The target is a bacterial manganese transport regulator.

Target sequence: MECERVGMHKNYLEENYLENIYMLSLEKEKVKHKDIMEKMKRAKSVVTKAIHILVEKRYLTYGEDKIVRLTDEGLHIAEKVYQKHVYLKELLLKVGIDTDTAEKEACDIEHVLSDDSFEKIKNYIKK

Starting minibinder sequence: QNEEEEEEYDEYYRRLRNALNAVRKLMRYFRRKIRSEGGDDDDREMFEALKNIFRRVIRRIRRLIRERRRRQ

Backbone model:
């Protein structure tokens, strides 16, 4: 079981970066290293390391133009996590939690929610 | 260095504890709705299903927190 525990920690870190880069890409045409630093409030060295790991895994590209881009694979992951965020926030709002708290708590829950559990939750959130 | 890795690992477990607290709030809300008078049966069934799903999430989070280890 040590492999699953290690996988969850690394998966959490990767999802967190990919989701935030995705959110930046909705606001900006060109996502730069400093945009990620500012959004995530992390040191330059930490963000540089994370970008390089994600490029190595083929989730991002980061070339000579210094623009961070999601690959198709990275985008797929980011969109799934973002969908979990949206649905979890909606559920928290329905149970009476204020908007700011619902946003923060959805961010905390989304990375530990399996895809199977998420699909079942979606069936119970009526539009 | 190792300090940066330790900070990321510490943040991960802090986020797990926050997630646990948040899901516990959901569980309390679901239990109250299941037991309240005057609710419609479809709502009661929905809250029962959600409760069961998030109970599994709680167990997973607790397992991850209990397995906290620093890497050597």
């Amino acid at each position: 079981m040590e492999c699953e525990r290690v996988g969850m920690h690394k998966n959490y870190l990767e999802e967190n970066y990919l989701e935030n880069i995705y959110m930046l890409s909705l606001e900006k045409e060109k996502v730069k290293h400093k945009d990620i630093m500012e959004k995530m409030k992390r040191a330059k060295s930490v963000v540089t390391k994370a970008i390089h790991i994600l490029v190595e895994k083929r989730y991002l590209t980061y070339g000579e133009d210094k623009i961070v881009r999601l690959t198709d694979e990275g985008l797929h992951i980011a969109e799934k996590v973002y969908q979990k965020h949206v649905y979890l926030k909606e559920l928290l709002l329905k149970v009476g939690i204020d908007t700011d708290t619902a946003e923060k708590e959805a961010c905390d829950i989304e990375h530990v929610l399996s895809d199977d559990s998420f699909e079942k939750i979606k069936n119970y959130i009526k539009k | 260095q190792n300090e940066e890795e330790e900070e990321e690992y510490d943040e991960y477990y802090r986020r797990l504890r926050n997630a646990l607290n948040a899901v516990r709030k959901l569980m309390r809300y679901f239990r109250r709705k299941i037991r309240s008078e005057g609710g419609d049966d479809d709502d009661r069934e929905m809250f029962e299903a959600l409760k069961n799903i998030f109970r599994r999430v709680i167990r997973r989070i607790r397992r991850l927190i209990r397995e906290r280890r620093r890497r050597q």

All structures and outcomes here come from computation, and none has been measured experimentally.

Round 1 changes the starting design, the initial baseline, with phenylalanine in place of Glu8 and glutamine in place of Tyr9, both in binder helix 1. Taken together, they appear to disfavor predicted binding. Phe8 packs against target Leu13 and Val46, which glutamate only grazed, and Gln9 keeps the contact with target His9. However, binder Glu4 loses its hold on target Ser45 and Val46, which may outweigh the gain.

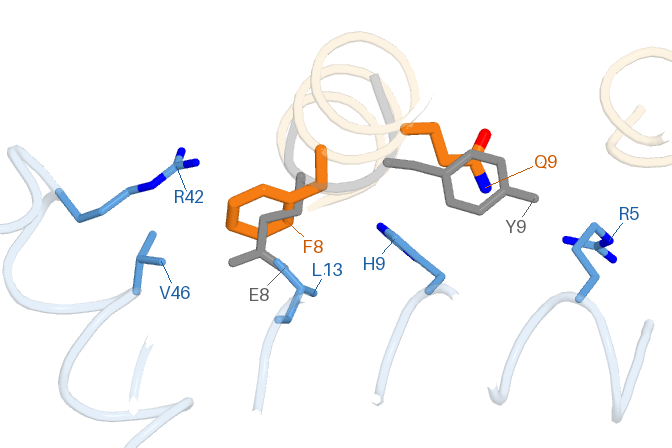
Phenylalanine in place of Glu8 and glutamine in place of Tyr9 near target His9, Leu13 and Val46, with old side chains gray, new ones orange and target residues blue. Only one of the repeated predictions is pictured each time, with dashes for its possible hydrogen bonds; the description keeps to bonds found in a majority of the models.

Round 2, with tyrosine in place of Ala22 (helix 1) and serine in place of Ile53 (helix 2), likely disfavors complex formation strongly. No reliable binding mode emerges. Ala22 fits against target Glu105 and Ile109, where a ring may lack room, and serine probably cannot reproduce the packing of Ile53 on target Ser117, Lys120 and Ile121.

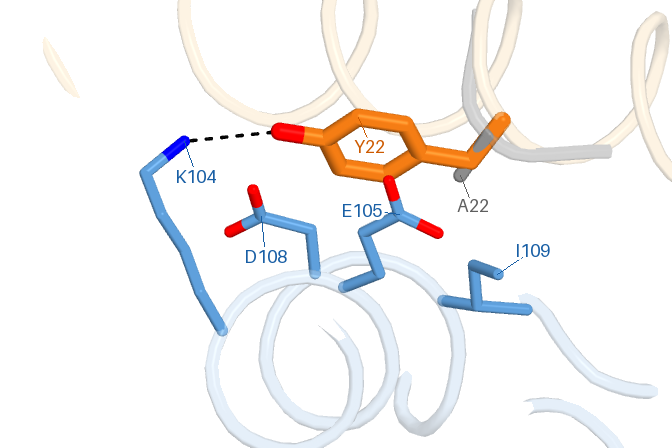
Tyrosine in place of Ala22, with target Glu105, Asp108 and Ile109.

Summary for round 3, glutamine in place of Leu26 (helix 1) and tyrosine in place of Ile53: a large predicted setback. The binder again cannot be placed with confidence. Leu26 normally meets target Leu92 and Val95, a nonpolar surface ill suited to an amide, while tyrosine may be too bulky at position 53.

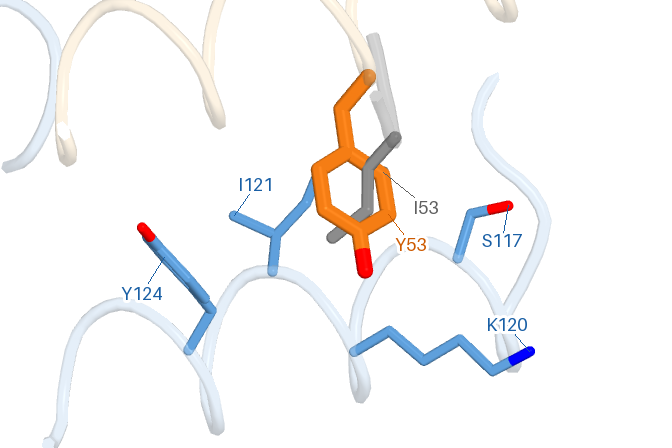
Tyrosine in place of Ile53, with target Ser117, Lys120, Ile121 and Tyr124.

In round 4, valine in place of Arg15 (helix 1) and aspartate in place of Glu67 (helix 2) appear to disfavor predicted binding sharply, leaving the pose uncertain. Arg15 hydrogen-bonds to target Tyr12 and the Cys107 backbone and forms a salt bridge with target Asp108. Valine's side chain can do none of this. Glu67 only brushes target Arg5, but its replacement cannot be excluded as a cause.

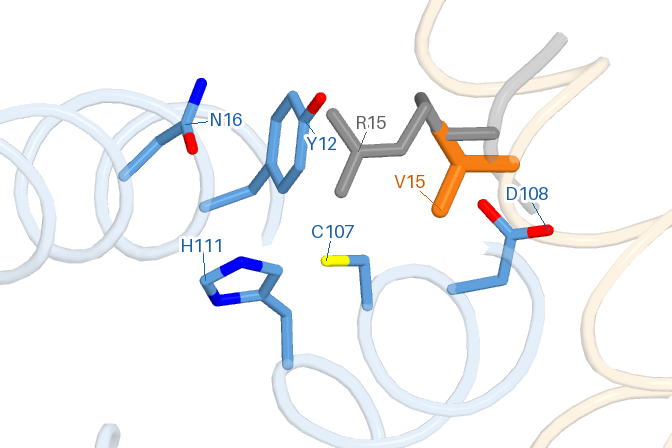
Valine in place of Arg15, with target Tyr12, Cys107 and Asp108.

Round 5, with lysine in place of Glu5 (helix 1) and glycine in place of Leu50 (helix 2), likely disfavors complex formation by a wide margin. The charge reversal removes a salt bridge to target Lys49, and glycine gives up the packing on target Ile121 and Tyr124. Binder Tyr9 and Leu64 also lose contact with target His9 and Met8, respectively.

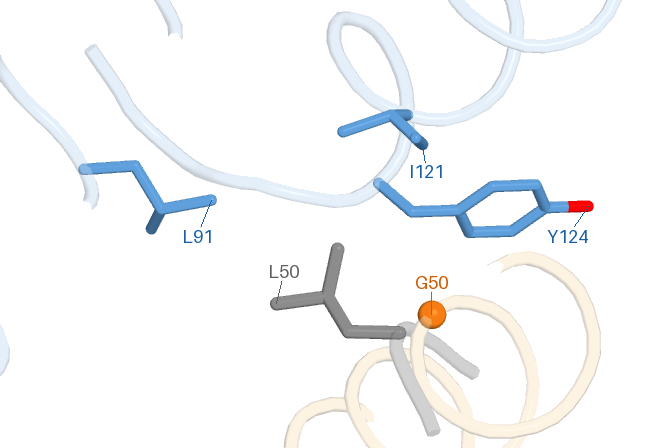
Glycine in place of Leu50, with target Leu91, Ile121 and Tyr124.

Summary for round 6, tryptophan in place of Tyr29 in helix 1: a predicted setback. The larger ring keeps the contact with target Val95 and adds target Lys94. Yet binder Lys25 stops packing on target Glu105, and binder Ile53 on target Lys120, suggesting that the extra bulk shifts the fit of both helices.

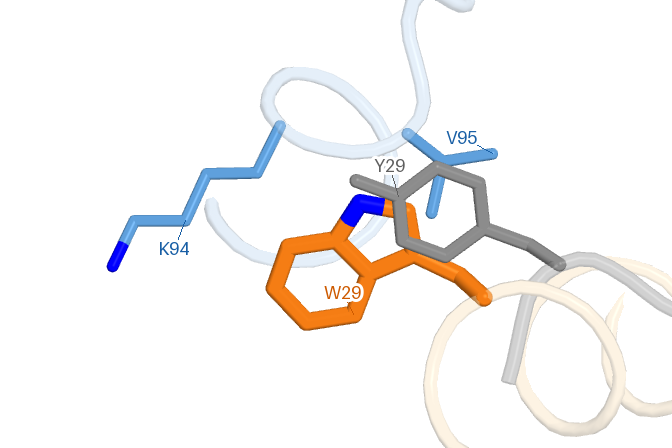
Tryptophan in place of Tyr29, with target Lys94 and Val95.

Taken on its own in round 7, tryptophan in place of Arg69 appears to be binding-neutral in the prediction. Neither side chain makes lasting contact with the target from this site near the end of helix 2, which probably explains the tolerance. The replacement is not kept.

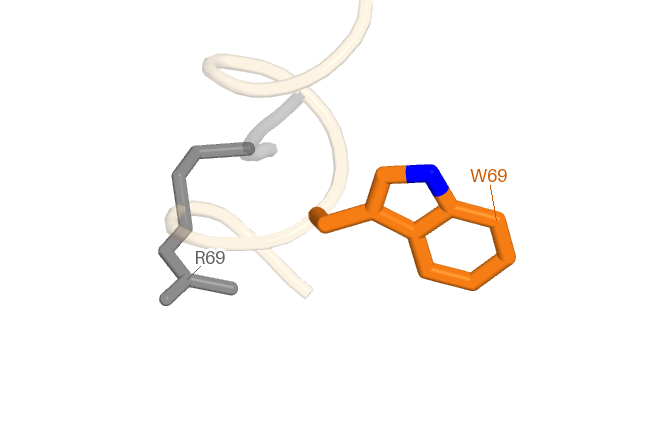
Tryptophan in place of Arg69, with the old binder overlaid on the new pose and no target residue near enough to draw.

Round 8, with lysine in place of both Arg15 and Arg69, likely disfavors complex formation. Lys15 keeps the salt bridge to target Asp108 but lacks arginine's hydrogen bonds to target Tyr12 and Cys107, and binder Lys25 no longer packs on target Glu105. Position 69 remains out of contact, so position 15 is the more plausible cause, and positive charge alone seems insufficient there.

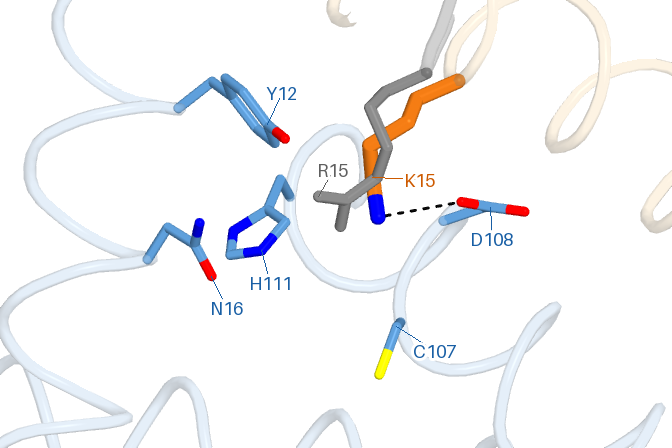
Lysine in place of Arg15, with target Tyr12, Cys107 and Asp108.

Summary for round 9, glutamine in place of both Phe30 (helix 1) and Leu50: a major predicted setback. No dependable pose results. Phe30 lies at the edge of target Leu91 and Val95, and Leu50 rests on target Ile121 and Tyr124. Polar amides probably suit this hydrophobic patch poorly and may also loosen the binder's core.

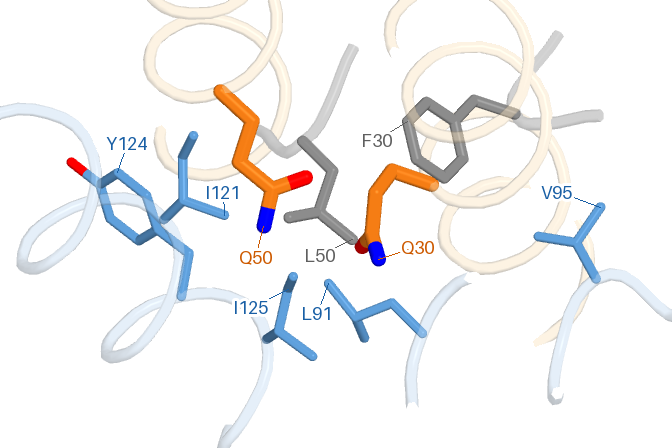
Glutamine in place of Phe30 and Leu50, with target Leu91, Val95, Ile121 and Tyr124.

Taken as a pair in round 10, glycine in place of Tyr13 (helix 1) and aspartate in place of Glu67 appear to disfavor predicted binding heavily. Both original residues only skim target Arg5. Asp67 gains a backbone-mediated hydrogen bond to it and binder Phe30 reaches target Leu91, while Gly13 makes no steady contact and binder Ala19 leaves target Ile109. These shifts hardly explain so large a decline, though glycine may destabilize the helix.

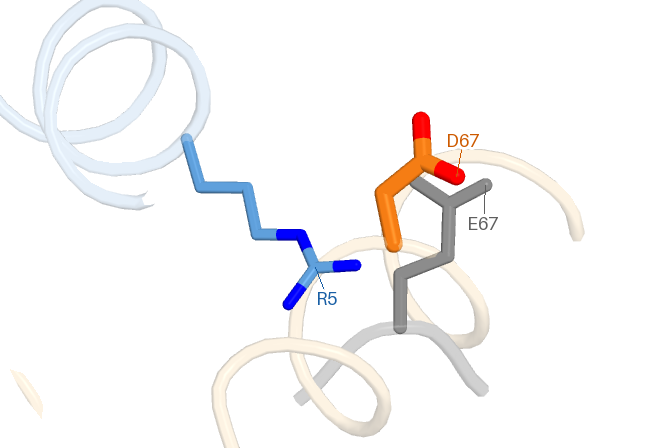
Aspartate in place of Glu67, with target Arg5.

Round 11, with arginine in place of Glu4 and valine in place of Leu26, both in helix 1, likely disfavors complex formation. Arg4 loses glutamate's hydrogen bond to target Ser45 and its packing on target Val46. The shorter Val26 reaches target Leu92 but no longer Val95. Binder Phe30 gains contact with target Leu91, but binder Arg15 moves near the like-charged target Arg42.

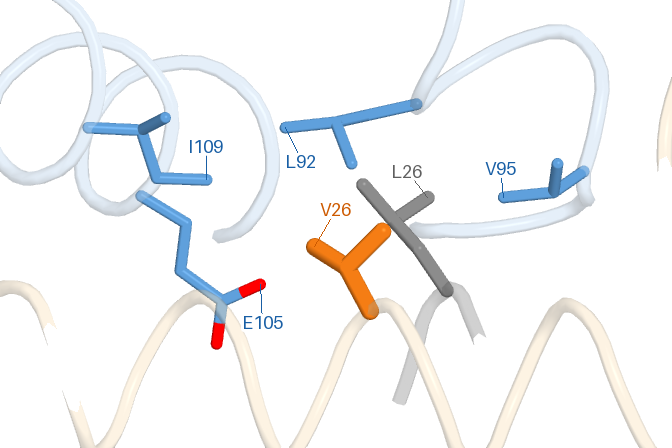
Valine in place of Leu26, with target Leu92, Val95 and Ile109.

Summary for round 12, leucine in place of Ile53 and threonine in place of Glu67: a predicted setback. Leu53 still meets target Ser117, Lys120 and Ile121, and Thr67 packs on target Arg5. The only loss is the packing of binder Lys25 on target Glu105, so the contacts leave the result largely unexplained.

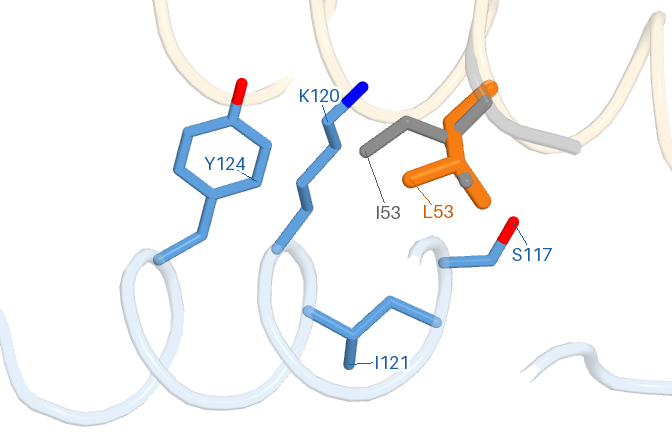
Leucine in place of Ile53, with target Ser117, Lys120 and Ile121.

In round 13, isoleucine in place of Arg15 and tryptophan in place of Tyr29 appear to disfavor predicted binding severely. No confident placement is found. Trp29 alone was less damaging, which implicates Ile15 in the further decline. Like valine, it offers no polar group to target Asp108 or Tyr12.

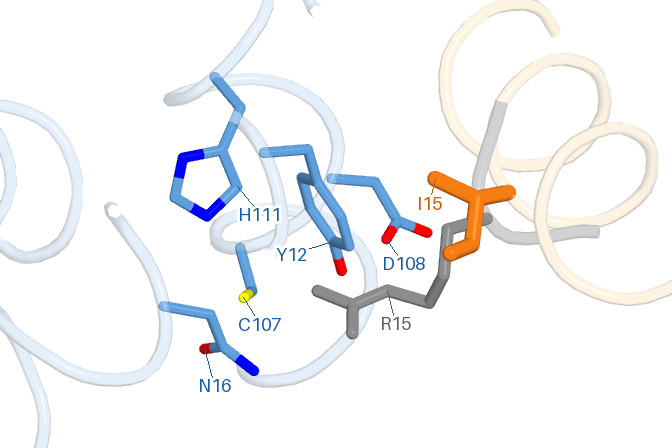
Isoleucine in place of Arg15, with target Tyr12, Cys107 and Asp108.

Round 14, with threonine in place of Val57 and tryptophan in place of Arg68, both in helix 2, likely favors complex formation. Thr57 keeps valine's light contact with target Val112 and Leu113 and also brushes target Ser117, while position 68 stays clear of the target. Such small differences do not account for the gain. Both replacements enter the baseline.

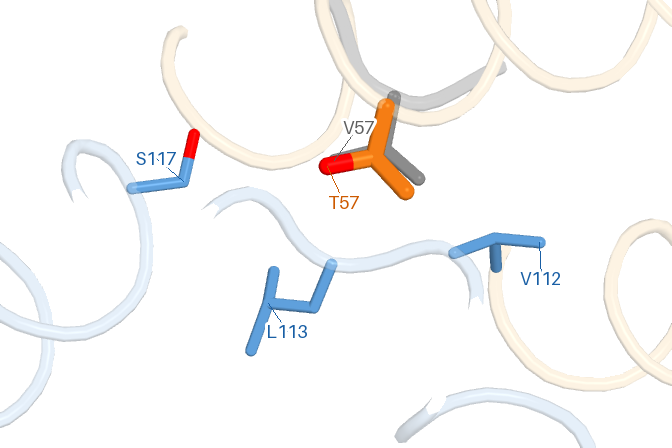
Threonine in place of Val57, with target Val112, Leu113 and Ser117.

Summary for round 15, threonine in place of Tyr9 and histidine in place of Arg60 (helix 2): a predicted neutral change. Thr9 weakens the contact with target His9. His60 packs on target Val112 but gives up arginine's hydrogen bond to that residue's backbone and its packing on target Met8 and Ser114. These interactions seem dispensable, and the baseline stands.

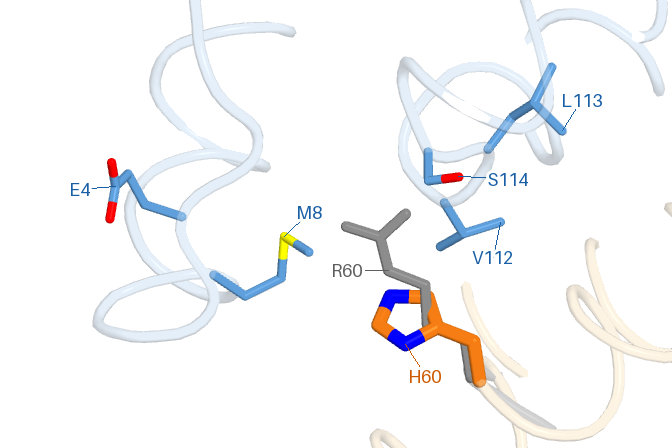
Histidine in place of Arg60, with target Met8, Val112 and Ser114.

Taken together in round 16, alanine in place of Leu50 and glutamate in place of Arg63 (helix 2) appear to disfavor predicted binding greatly. Glu63 removes a like-charge pairing with target Arg5 but forms no lasting contact. Ala50 falls short of target Ile121 and Tyr124, a plausible cause given the earlier results at this position. Binder Tyr29 and Phe30 gain packing, while binder Ala19 and Arg60 lose contacts.

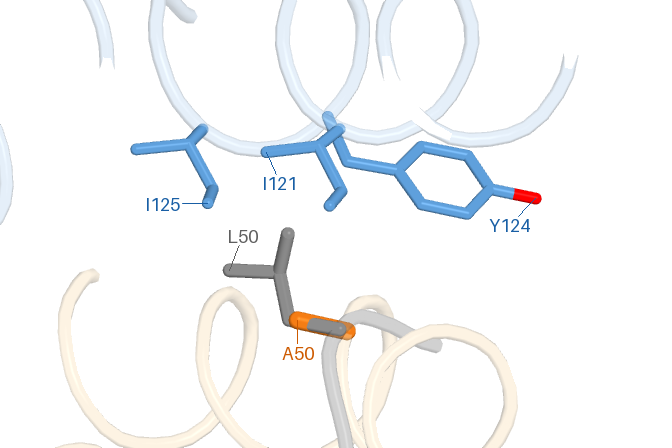
Alanine in place of Leu50, with target Ile121, Tyr124 and Ile125.

Round 17, with tryptophan in place of Tyr12 (helix 1) and tyrosine in place of Thr57, likely disfavors complex formation markedly. Trp12 trades target His9 and Tyr12 for target Met8. Tyr57 adds packing and hydrogen bonds along target Val112 to Ser114, but binder Ala19 loses target Ile109, and binder Phe54 loses target Leu88 and Leu91. The larger rings may lift the helices off the hydrophobic surface.

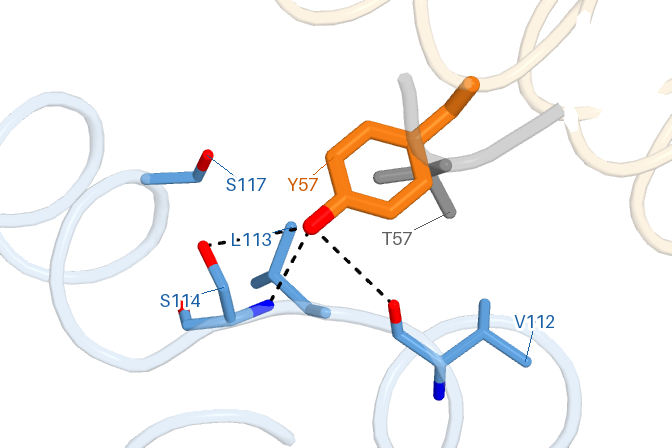
Tyrosine in place of Thr57, with target Val112, Leu113 and Ser114.

Summary for round 18, threonine in place of Ala49 in helix 2: a predicted improvement. This position's contact moves from target Tyr124 to Lys120, and binder Phe30 now packs on target Val95 and Tyr124. That closer aromatic fit may outweigh the packing lost by binder Ile53, Phe54 and Arg60. Thr49 joins the baseline.

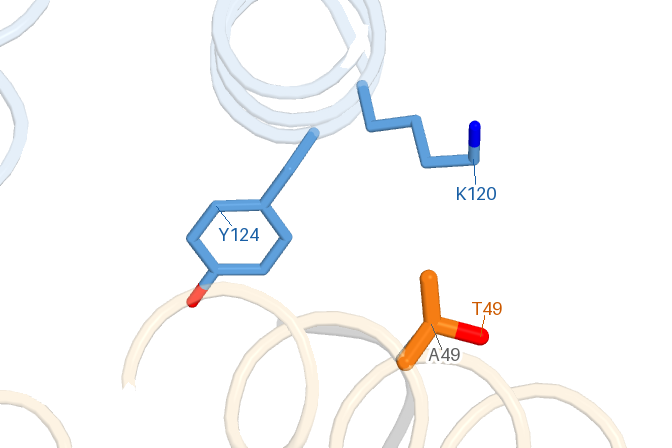
Threonine in place of Ala49, with target Lys120 and Tyr124.

In round 19, serine in place of Arg15 and valine in place of Ile53 appear to favor predicted binding. Ser15 gives up arginine's salt bridge and wider bonding but hydrogen-bonds to target Asp108 and still packs on target Tyr12. Its small size may make room for binder Glu11, which now bonds to that tyrosine. Val53 restores the contact with target Ile121 lost in the previous round. Binder Arg56 gains a salt bridge to target Asp116, while binder Glu4, Glu5 and Glu8 shed contacts. The two effects cannot be separated, and both replacements are kept.

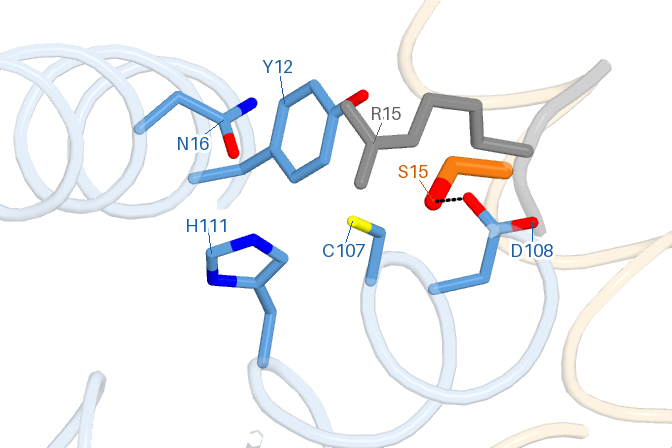
Serine in place of Arg15, with target Tyr12, Cys107 and Asp108.

The best design carries Ser15, Thr49, Val53, Thr57 and Trp68. Its modelled interface is confident, and it is predicted to bind far better than the starting design.

Final sequence: QNEEEEEEYDEYYRSLRNALNAVRKLMRYFRRKIRSEGGDDDDREMFETLKNVFRRTIRRIRRLIREWRRRQ

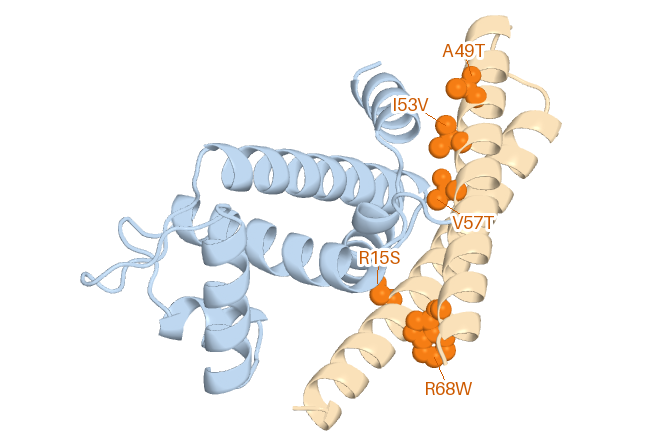
The final complex, with the target pale blue, the binder pale orange and side chains that differ from the start as orange spheres.

The predictions favor a binder that covers target Leu91, Leu92, Val95, Ile121 and Tyr124 with sizeable hydrophobic side chains, here Leu26, Phe30, Leu50 and Phe54. Small binder residues Ala19 and Ala22 fit over target Ile109, and on helix 2 the preference is for threonine at 49, a branched nonpolar residue such as valine at 53 and a compact residue at 57. Binder position 15 seems to need a well-placed hydrogen-bond donor for target Asp108, supplied by serine or arginine but less well by lysine. Salt bridges from binder Glu11, Lys25 and Arg56 to target Arg42, Glu105 and Asp116 complete the interface. Although most were tested only in pairs, the changes to avoid are smaller or polar residues at binder positions 26 and 50, nonpolar ones at 15, and bulkier rings at 12, 22, 29, 53 and 57.